Side-chain replacements in an antibody Fv against the hemin receptor

This site on the hemin receptor mixes aliphatic and aromatic side chains with charged ones, many of them acidic. A binder has to cover the greasy surface while finding partners for the polar groups from which it displaces water.

Target sequence: MNVQFGKLGPHEECELELLLSGEKPIALFYDLLPTEFLEHLEQGTLSMLSKDIETSLPLPFSIMLIYKDAPLANLNELVLCIEKSLKETQLEDRLELDRRIGQLLGYSTQDIEFYIQHVSNFYARSRT

Starting Fv: VH: QVQLVQSGAEVKKPGASVKVSCKASGYTFTKLAIHWVRQAPGQGLEWMGYINPDSGEASYHQNFKDRVTMTRDTSISTAYMELSRLRSDDTAVYYCARLTFTQKDVDDENIWGQGTTVTVSS VL: DIVMSQSPSSLSASVGDRVTITCKSSQSLALGMKDMNFLAWYQQKPGKSPKLLIYWASRRESGVPDRFSGSGSGTDFTLTISSLQPEDFATYYCQQYYGPLTFGQGTKLEIK

Co-folded model of the target and the binder:
Amino acid sequence: MNVQFGKLGPHEECELELLLSGEKPIALFYDLLPTEFLEHLEQGTLSMLSKDIETSLPLPFSIMLIYKDAPLANLNELVLCIEKSLKETQLEDRLELDRRIGQLLGYSTQDIEFYIQHVSNFYARSRT
Amino acid sequence: QVQLVQSGAEVKKPGASVKVSCKASGYTFTKLAIHWVRQAPGQGLEWMGYINPDSGEASYHQNFKDRVTMTRDTSISTAYMELSRLRSDDTAVYYCARLTFTQKDVDDENIWGQGTTVTVSS
Amino acid sequence: DIVMSQSPSSLSASVGDRVTITCKSSQSLALGMKDMNFLAWYQQKPGKSPKLLIYWASRRESGVPDRFSGSGSGTDFTLTISSLQPEDFATYYCQQYYGPLTFGQGTKLEIK
């Protein structure tokens, strides 16, 4: 088990392998796609869904969801959770959205709860 | 070449208003929002709000919403920021900026105006 | 508003030094567990407008020398200059764009 204290993105740099093995249902990228994915998209081994994301500011960006066989309903739920999380002002509601995003991206429960606890502890200390 | 060129320096008395212009060139003016940021002497950067040049809709930071108006004239590709009921602590350099954070399109670079010094003194 | 706190407020260094500047936000700037952080770094020289150096916490803007690097995630971020050049003496600001834009108070980098 490879828990990265004080660092987000425990699947970074290994997402292609995790997708191909089926351990990760959906990988999320923004702005630019890593070039190692291009041949798999061309061959049809992996699929892509590209979406422009609405934020609370007029700062446009887009995401790319890379998947092998993820259900369309899960892809759509992921987009909705991301859009809601960026607009959410209540910490607890944002953390629940972030938990669901982690689940949809295939992170382990252990890694998800480590992240949630890390953020929760920071906000508790910041209020004092 | 993409540019934001601002109007010249202003000296104002407390209680007056100031209107700073920001003329865009080298890109489609309505494509991206114009943000306004100020910097008091020796201080950091303070975001004031933005305007969507296409719709004319603006959004203001809470510290300024009662005193600031942001507008634009698409026929001359120019954005405006007007600050009313000026106080001495409004003395600052006022910047307009087109802010983007992407590598998808080279025309979407961050571009800042040269700044407009506004001095408020009695 | 999301508060951005920089450290140190000022720093004296020599040409060739490696320097680090830290920035801490009052809330996570990450999109969940993804390493996707809504944070930028700017350089500003006296009398000039700010210049974007880094965005998405670690991506270098076009034309920015590779001695500038950004790292960190969530709430803790670092700008590193690996070998200072004479033109690098300036004030540096972090800035978040997760919500309504806010800037750190700045770090002034001076010649020792």
């Amino acid at each position: 088990m490879n828990v990265q204290f004080g660092k987000l993105g425990p699947h970074e740099e290994c997402e292609l392998e995790l997708l191909l093995s089926g351990e990760k249902p959906i990988a999320l990228f923004y702005d630019l796609l890593p070039t190692e994915f291009l041949e798999h998209l061309e061959q049809g081994t992996l699929s892509m869904l590209s979406k422009d994301i609405e934020t609370s500011l007029p700062l446009p960006f887009s995401i790319m969801l890379i998947y092998k066989d993820a259900p369309l309903a899960n892809l759509n739920e992921l987009v909705l959770c991301i859009e809601k999380s960026l607009k959410e002002t209540q910490l607890e509601d944002r953390l629940e959205l972030d938990r669901r995003i982690g689940q949809l991206l295939g992170y382990s429960t252990q890694d998800i709860e480590f992240y949630i606890q890390h953020v929760s502890n920071f906000y508790a200390r910041s209020r004092t | 070449q993409v540019q934001l060129v601002q109007s010249g320096a202003e000296v104002k008395k407390p209680g007056a208003s100031v209107k700073v212009s920001c003329k865009a060139s080298g890109y489609t003016f309505t494509k991206l929002a114009i943000h306004w940021v100020r910097q008091a002497p020796g201080q950091g950067l303070e975001w004031m709000g933005y305007i969507n040049p296409d719709s004319g809709e603006a959004s203001y930071h809470q510290n300024f919403k009662d005193r600031v108006t942001m507008t634009r004239d698409t026929s001359i590709s120019t954005a405006y920021m007007e600050l009313s009921r000026l106080r001495s602590d409004d003395t600052a350099v006022y910047y307009c900026a087109r802010l983007t954070f992407t590598q998808k399109d080279v025309d979407d670079e961050n571009i800042w105006g040269q700044g407009t010094t506004v001095t408020v003194s009695s | 508003d999301i508060v951005m706190s920089q450290s140190p407020s000022s720093l004296s260094a020599s040409v060739g030094d490696r320097v680090t500047i830290t920035c801490k936000s009052s809330q996570s700037l990450a999109l969940g567990m993804k390493d996707m952080n809504f944070l930028a770094w700017y350089q500003q020289k006296p009398g000039k407008s700010p210049k974007l150096l880094i965005y998405w916490a670690s991506r270098r803007e076009s034309g920015v020398p590779d001695r500038f690097s950004g790292s960190g995630s969530g709430t803790d971020f670092t700008l590193t200059i690996s070998s200072l050049q004479p033109e690098d003496f300036a004030t540096y600001y972090c800035q978040q764009y997760y919500g309504p834009l806010t800037f750190g108070q700045g770090t002034k980098l001076e010649i020792k």

All structures and binding outcomes here were computed, and none was measured experimentally. Numbering runs sequentially along each chain, without an antibody scheme, and binder residues are labelled heavy or light. A script made each candidate from the best design so far, called the template.

1. The predicted effect of light Y98L was stronger binding. In CDR-L3, the tyrosine had packed against target Leu86 and Arg94 and hydrogen-bonded to Arg94 and the Ser85 backbone. Leucine gave these up for a bond from its own backbone to target Ser56. Elsewhere, heavy Thr100 met target Pro60, and light Gly32 lost its bond to target Tyr115. This exchange did not obviously explain the gain. The candidate became the template.

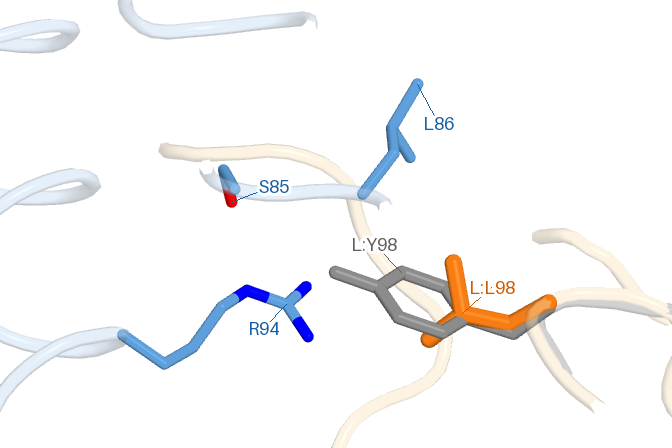
Light Y98L with target Ser85, Leu86 and Arg94, showing the old side chain in gray, the new in orange and the target residues in blue. Here and below, any dashes link polar atoms that lie close in one sampled model; the discussion ignores those that don't recur across predictions.

2. For light G32L with light M33Y, the predicted binding verdict was favorable. In CDR-L1, the glycine had only grazed the target, whereas leucine lay against target Leu28, Phe61, Ile82 and Ile101 and bonded through its backbone to Tyr115. Tyrosine kept methionine's packing with target Gly102, Tyr107, Ile112 and Tyr115, added Asp98 and Ile101, and hydrogen-bonded to the Gly9 and Asp98 backbones. The pose shifted, shedding some heavy-chain packing but bonding heavy Tyr50 to the target Pro58 backbone and light Ser28 to target His118. Fuller burial of hydrophobic surface probably helped, though neither replacement was tested alone. Both were carried forward.

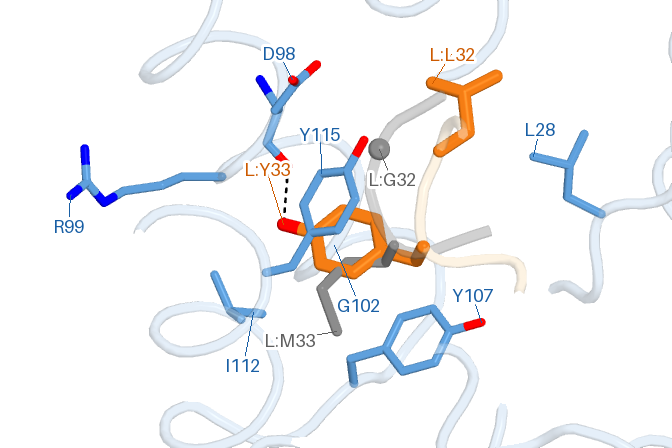
Light G32L and M33Y with target Leu28, Asp98, Tyr107, Ile112 and Tyr115.

3. According to the prediction, light G99S made the binder worse at holding the target. This CDR-L3 glycine had brushed target Pro58, and serine found no lasting partner. So small a contact change hardly explained the loss, and the template stayed.

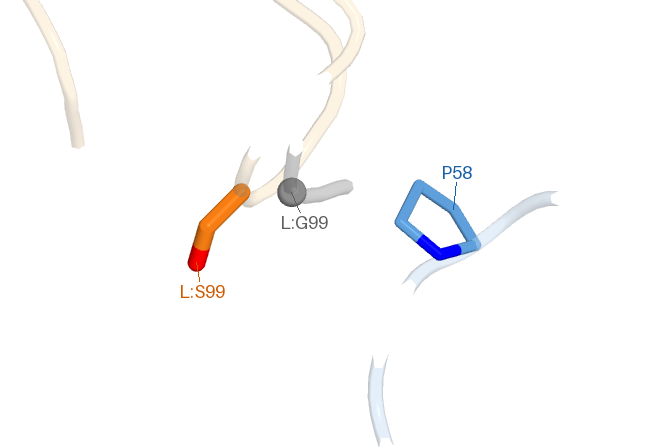
Light G99S with target Pro58.

4. Predicted binding by the candidate with light Q27G and G99W resembled that of the template. Glycine surrendered most of glutamine's contact with target Phe122, while the tryptophan and neighboring light Leu98 settled against target Leu57. A loss and a gain may have cancelled. Neither replacement was kept.

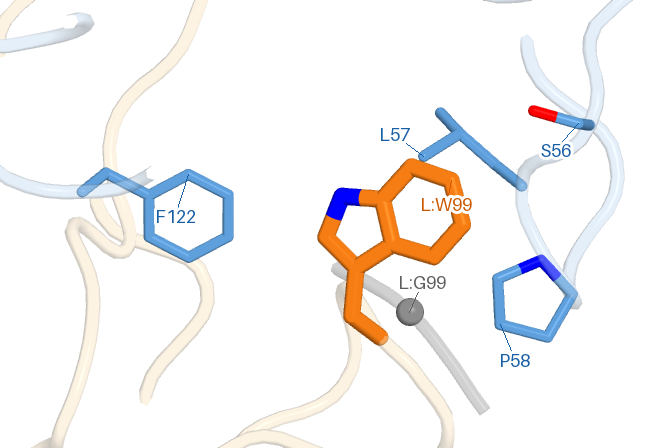
Light G99W with target Ser56, Leu57, Pro58 and Phe122.

5. After light Y33M and L98Y, the binder was expected to hold the target far more loosely than the template did. Both restored starting residues. Methionine still touched target Tyr107, Ile112 and Tyr115, but lacked the bonds to Gly9 and Asp98 and the packing with Ile101 and Gly102. Light Tyr98 regained its bond to target Arg94. Light Leu32, still present, was apparently insufficient to preserve the earlier gains, and the pair was dropped.

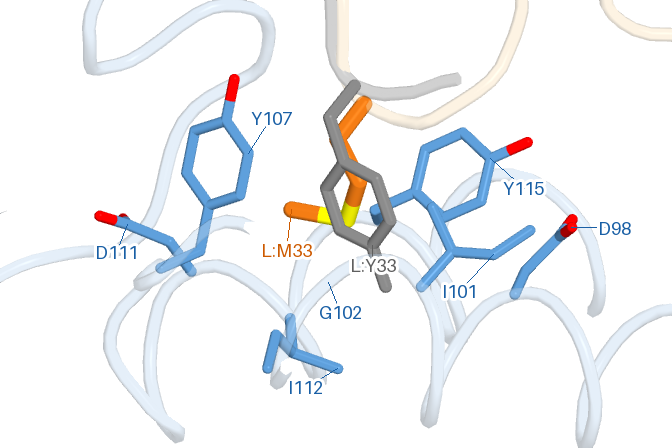
Light Y33M with target Asp98, Ile101, Tyr107, Ile112 and Tyr115.

6. The expected effect of light Y33G with M36L was much weaker binding. In the template, the tyrosine had nestled among target helix residues, and the methionine had rested on target Tyr30 and Asp31. The candidate could not be placed reliably, so its contacts were unknown. Removing the ring was a plausible cause, though inseparable here from the leucine's effect. The template was retained.

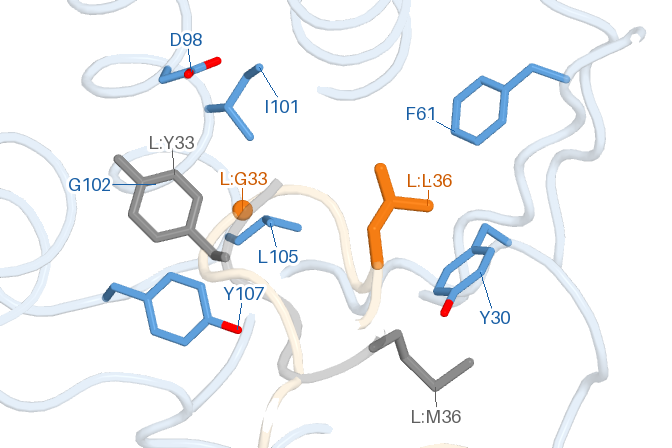
Light Y33G and M36L with target Tyr30, Phe61, Asp98, Ile101 and Tyr107.

7. For light S28W with L31Y, the computed verdict on binding was unfavorable. Tryptophan spread onto target Leu8, Phe114 and Tyr115 but lost serine's hydrogen bond to His118. Tyrosine gained a bond to target Ser85 but lost leucine's packing with Phe61. Light Leu32 also left target Phe61, and light Met36 lost its backbone bond to target Tyr30. The added bulk may have unseated the loop, and the candidate was discarded.

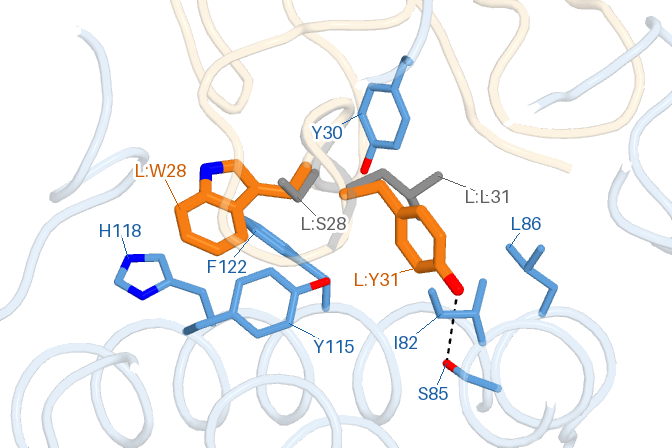
Light S28W and L31Y with target Tyr30, Ser85, Leu86, His118 and Phe122.

8. According to the prediction, light P100G left the binder less able to hold the target. Both residues only skimmed target Pro58. Heavy Tyr50 lost its bond to that residue's backbone, while heavy Thr102 gained one to the target Pro60 backbone. Proline restricts backbone motion, so glycine may have loosened CDR-L3. Proline stayed.

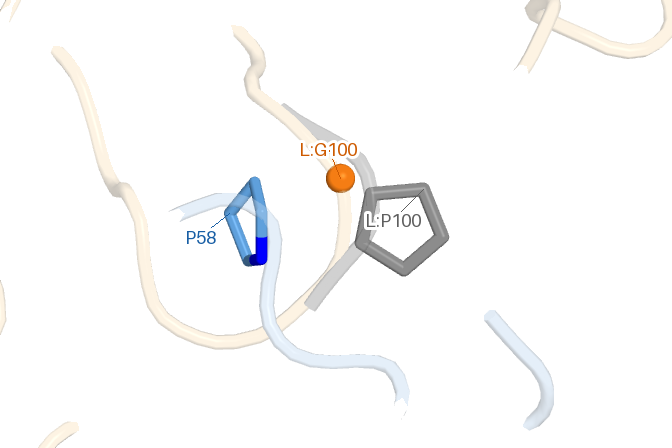
Light P100G with target Pro58.

9. Modelled binding by the light G99V candidate trailed that of the template. Valine, like glycine, scarcely reached target Pro58, so contacts offered no explanation. With serine also unfavorable, the loop may have preferred glycine's backbone freedom, although the neutral tryptophan-containing pair argued against a strict size limit. Glycine was kept.

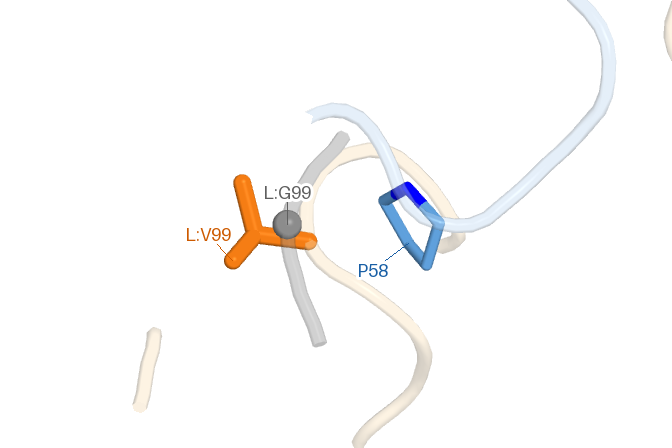
Light G99V with target Pro58.

10. After light S28R and F38I, the predicted grip was looser than the template's. Arginine lay against target Leu8, abandoning serine's contacts with His118 and Phe122, and isoleucine did not replace phenylalanine's packing with target Tyr30. The pose moved, bringing light Asp35 near the like charge of target Glu12. Any of these could have contributed, and neither replacement was adopted.

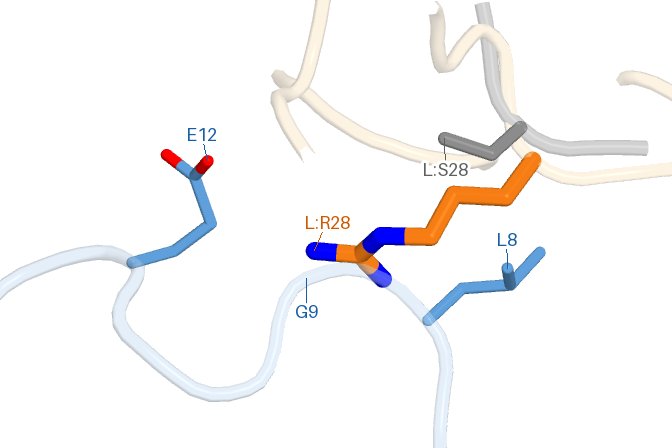
Light S28R with target Leu8, Gly9 and Glu12, the old binder laid onto the new pose.

11. The computed effect of light D35E was weaker binding. Aspartate had touched target Leu8 and Glu12 and bonded to Glu12 through its own backbone. Glutamate kept only the Glu12 packing. Since the charge was unchanged, the extra methylene probably disturbed the local fit. Aspartate remained.

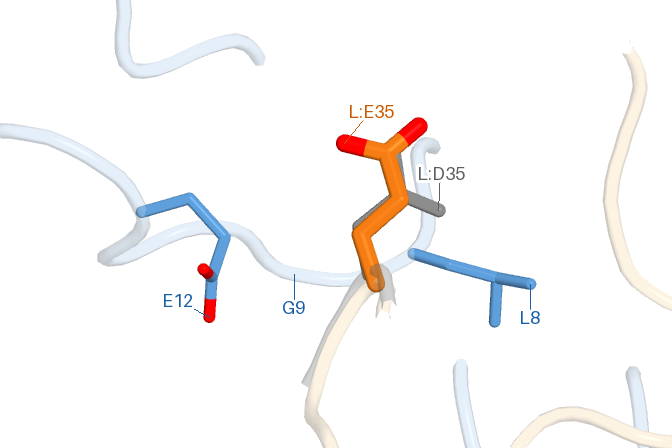
Light D35E with target Leu8, Gly9 and Glu12.

12. For light Y33T with D35K, the predicted verdict was strongly unfavorable. Threonine made only glancing contact with target Gly9 and Tyr107, in place of tyrosine's extensive packing and hydrogen bonds. Lysine touched target Glu12 without a salt bridge or the former backbone bond, and the pose shifted. Placing a positive charge near an acid did not appear to compensate for the missing ring. The template stood.

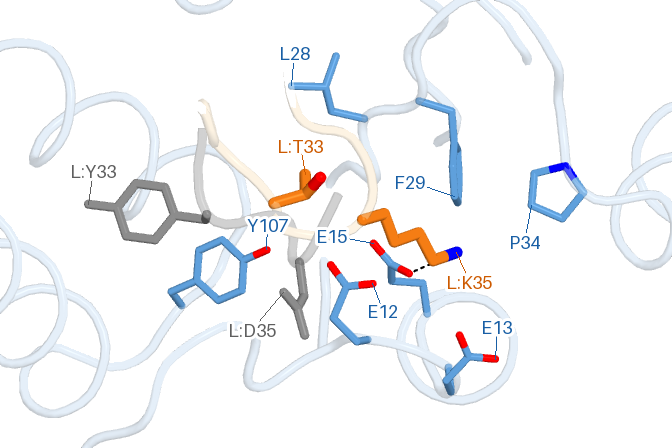
Light Y33T and D35K with target Glu12, Glu15, Leu28 and Tyr107.

13. According to the prediction, heavy A33P with light K34R made the binder better at holding the target. Arginine preserved lysine's salt bridges to target Glu12 and Glu15 and its bond to the Leu28 backbone, and added a bridge to Asp31. Its broad guanidinium group plausibly suited this acidic cluster. Heavy Gln103 also gained a backbone bond with target Asp31. Heavy position 33, in CDR-H1, had no persistent contact before or after, but an indirect contribution from proline remained possible. Both entered the template.

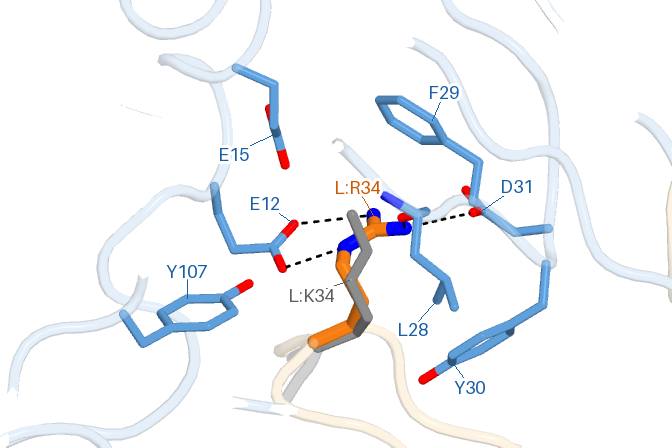
Light K34R with target Glu12, Glu15, Leu28, Tyr30 and Asp31.

14. Computed binding by the candidate with heavy T102S and light M36I was close to the template's. In CDR-H3, serine was as peripheral as threonine. Isoleucine reproduced methionine's backbone bond to target Tyr30 and its packing with Tyr30 and Asp31, consistent with two conservative replacements. Neither was carried forward.

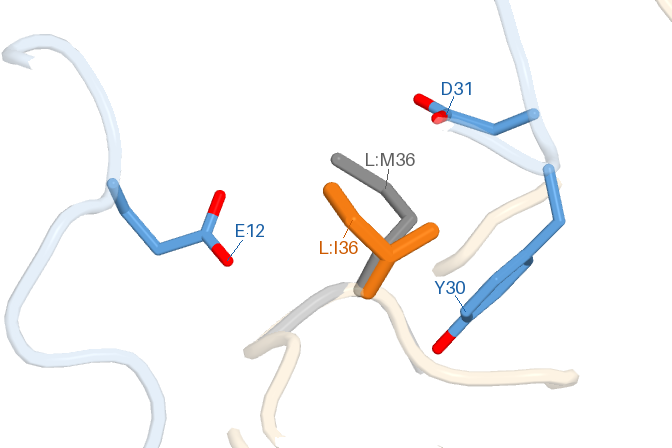
Light M36I with target Glu12, Tyr30 and Asp31.

15. After light L31G and F38L, the binder was predicted to hold on far more loosely than the template. Light Leu31 had contacted target Tyr30, Phe61 and Leu86, and light Phe38 had leaned on the same tyrosine. No dependable pose emerged for the candidate. Trimming both side chains probably removed too much hydrophobic support, and the pair was rejected.

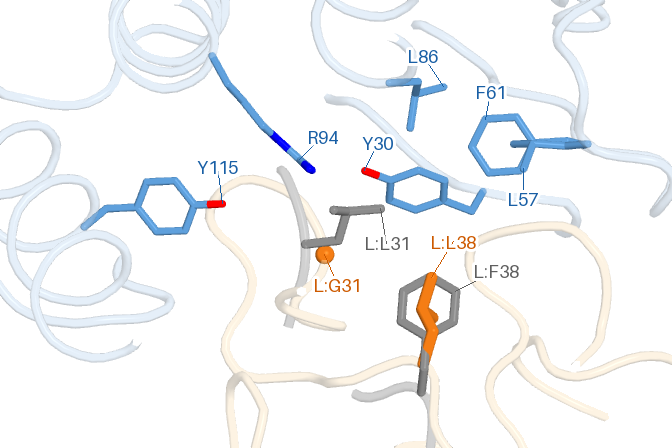
Light L31G and F38L with target Tyr30, Phe61 and Leu86.

The best design was candidate 13, which carried heavy A33P and light G32L, M33Y, K34R and Y98L. It was predicted to bind far better than the start, with a confidently modelled interface.

Final Fv: VH: QVQLVQSGAEVKKPGASVKVSCKASGYTFTKLPIHWVRQAPGQGLEWMGYINPDSGEASYHQNFKDRVTMTRDTSISTAYMELSRLRSDDTAVYYCARLTFTQKDVDDENIWGQGTTVTVSS VL: DIVMSQSPSSLSASVGDRVTITCKSSQSLALLYRDMNFLAWYQQKPGKSPKLLIYWASRRESGVPDRFSGSGSGTDFTLTISSLQPEDFATYYCQQYLGPLTFGQGTKLEIK

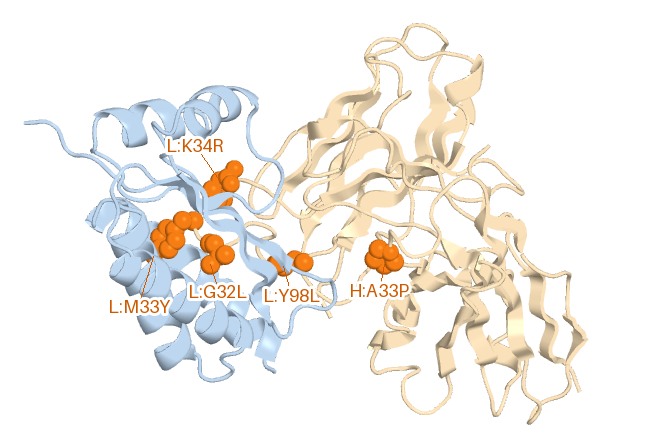
The whole final complex, with the target pale blue, the binder pale orange and side chains that differ from the start as orange spheres.

Overall, the predictions favored an interface carried by CDR-L1. They preferred leucines at light 31 and 32 against the hydrophobic surface around target Phe61, and a tyrosine at light 33 that could both pack and hydrogen-bond. Arginine at light 34 suited target Glu12, Glu15 and Asp31. In support were a small hydrogen-bonding residue at light 28, aspartate at light 35, methionine or isoleucine at light 36, and an aromatic ring at light 38. Most of these preferences came from paired replacements, so individual credit remained uncertain. In CDR-L3, single replacements favored light Leu98, Gly99 and Pro100 despite their scant contact.

The predictions argued against shrinking the hydrophobic anchors, putting bulky residues at light 28, lengthening light Asp35, or assuming that a residue with little contact was free to change.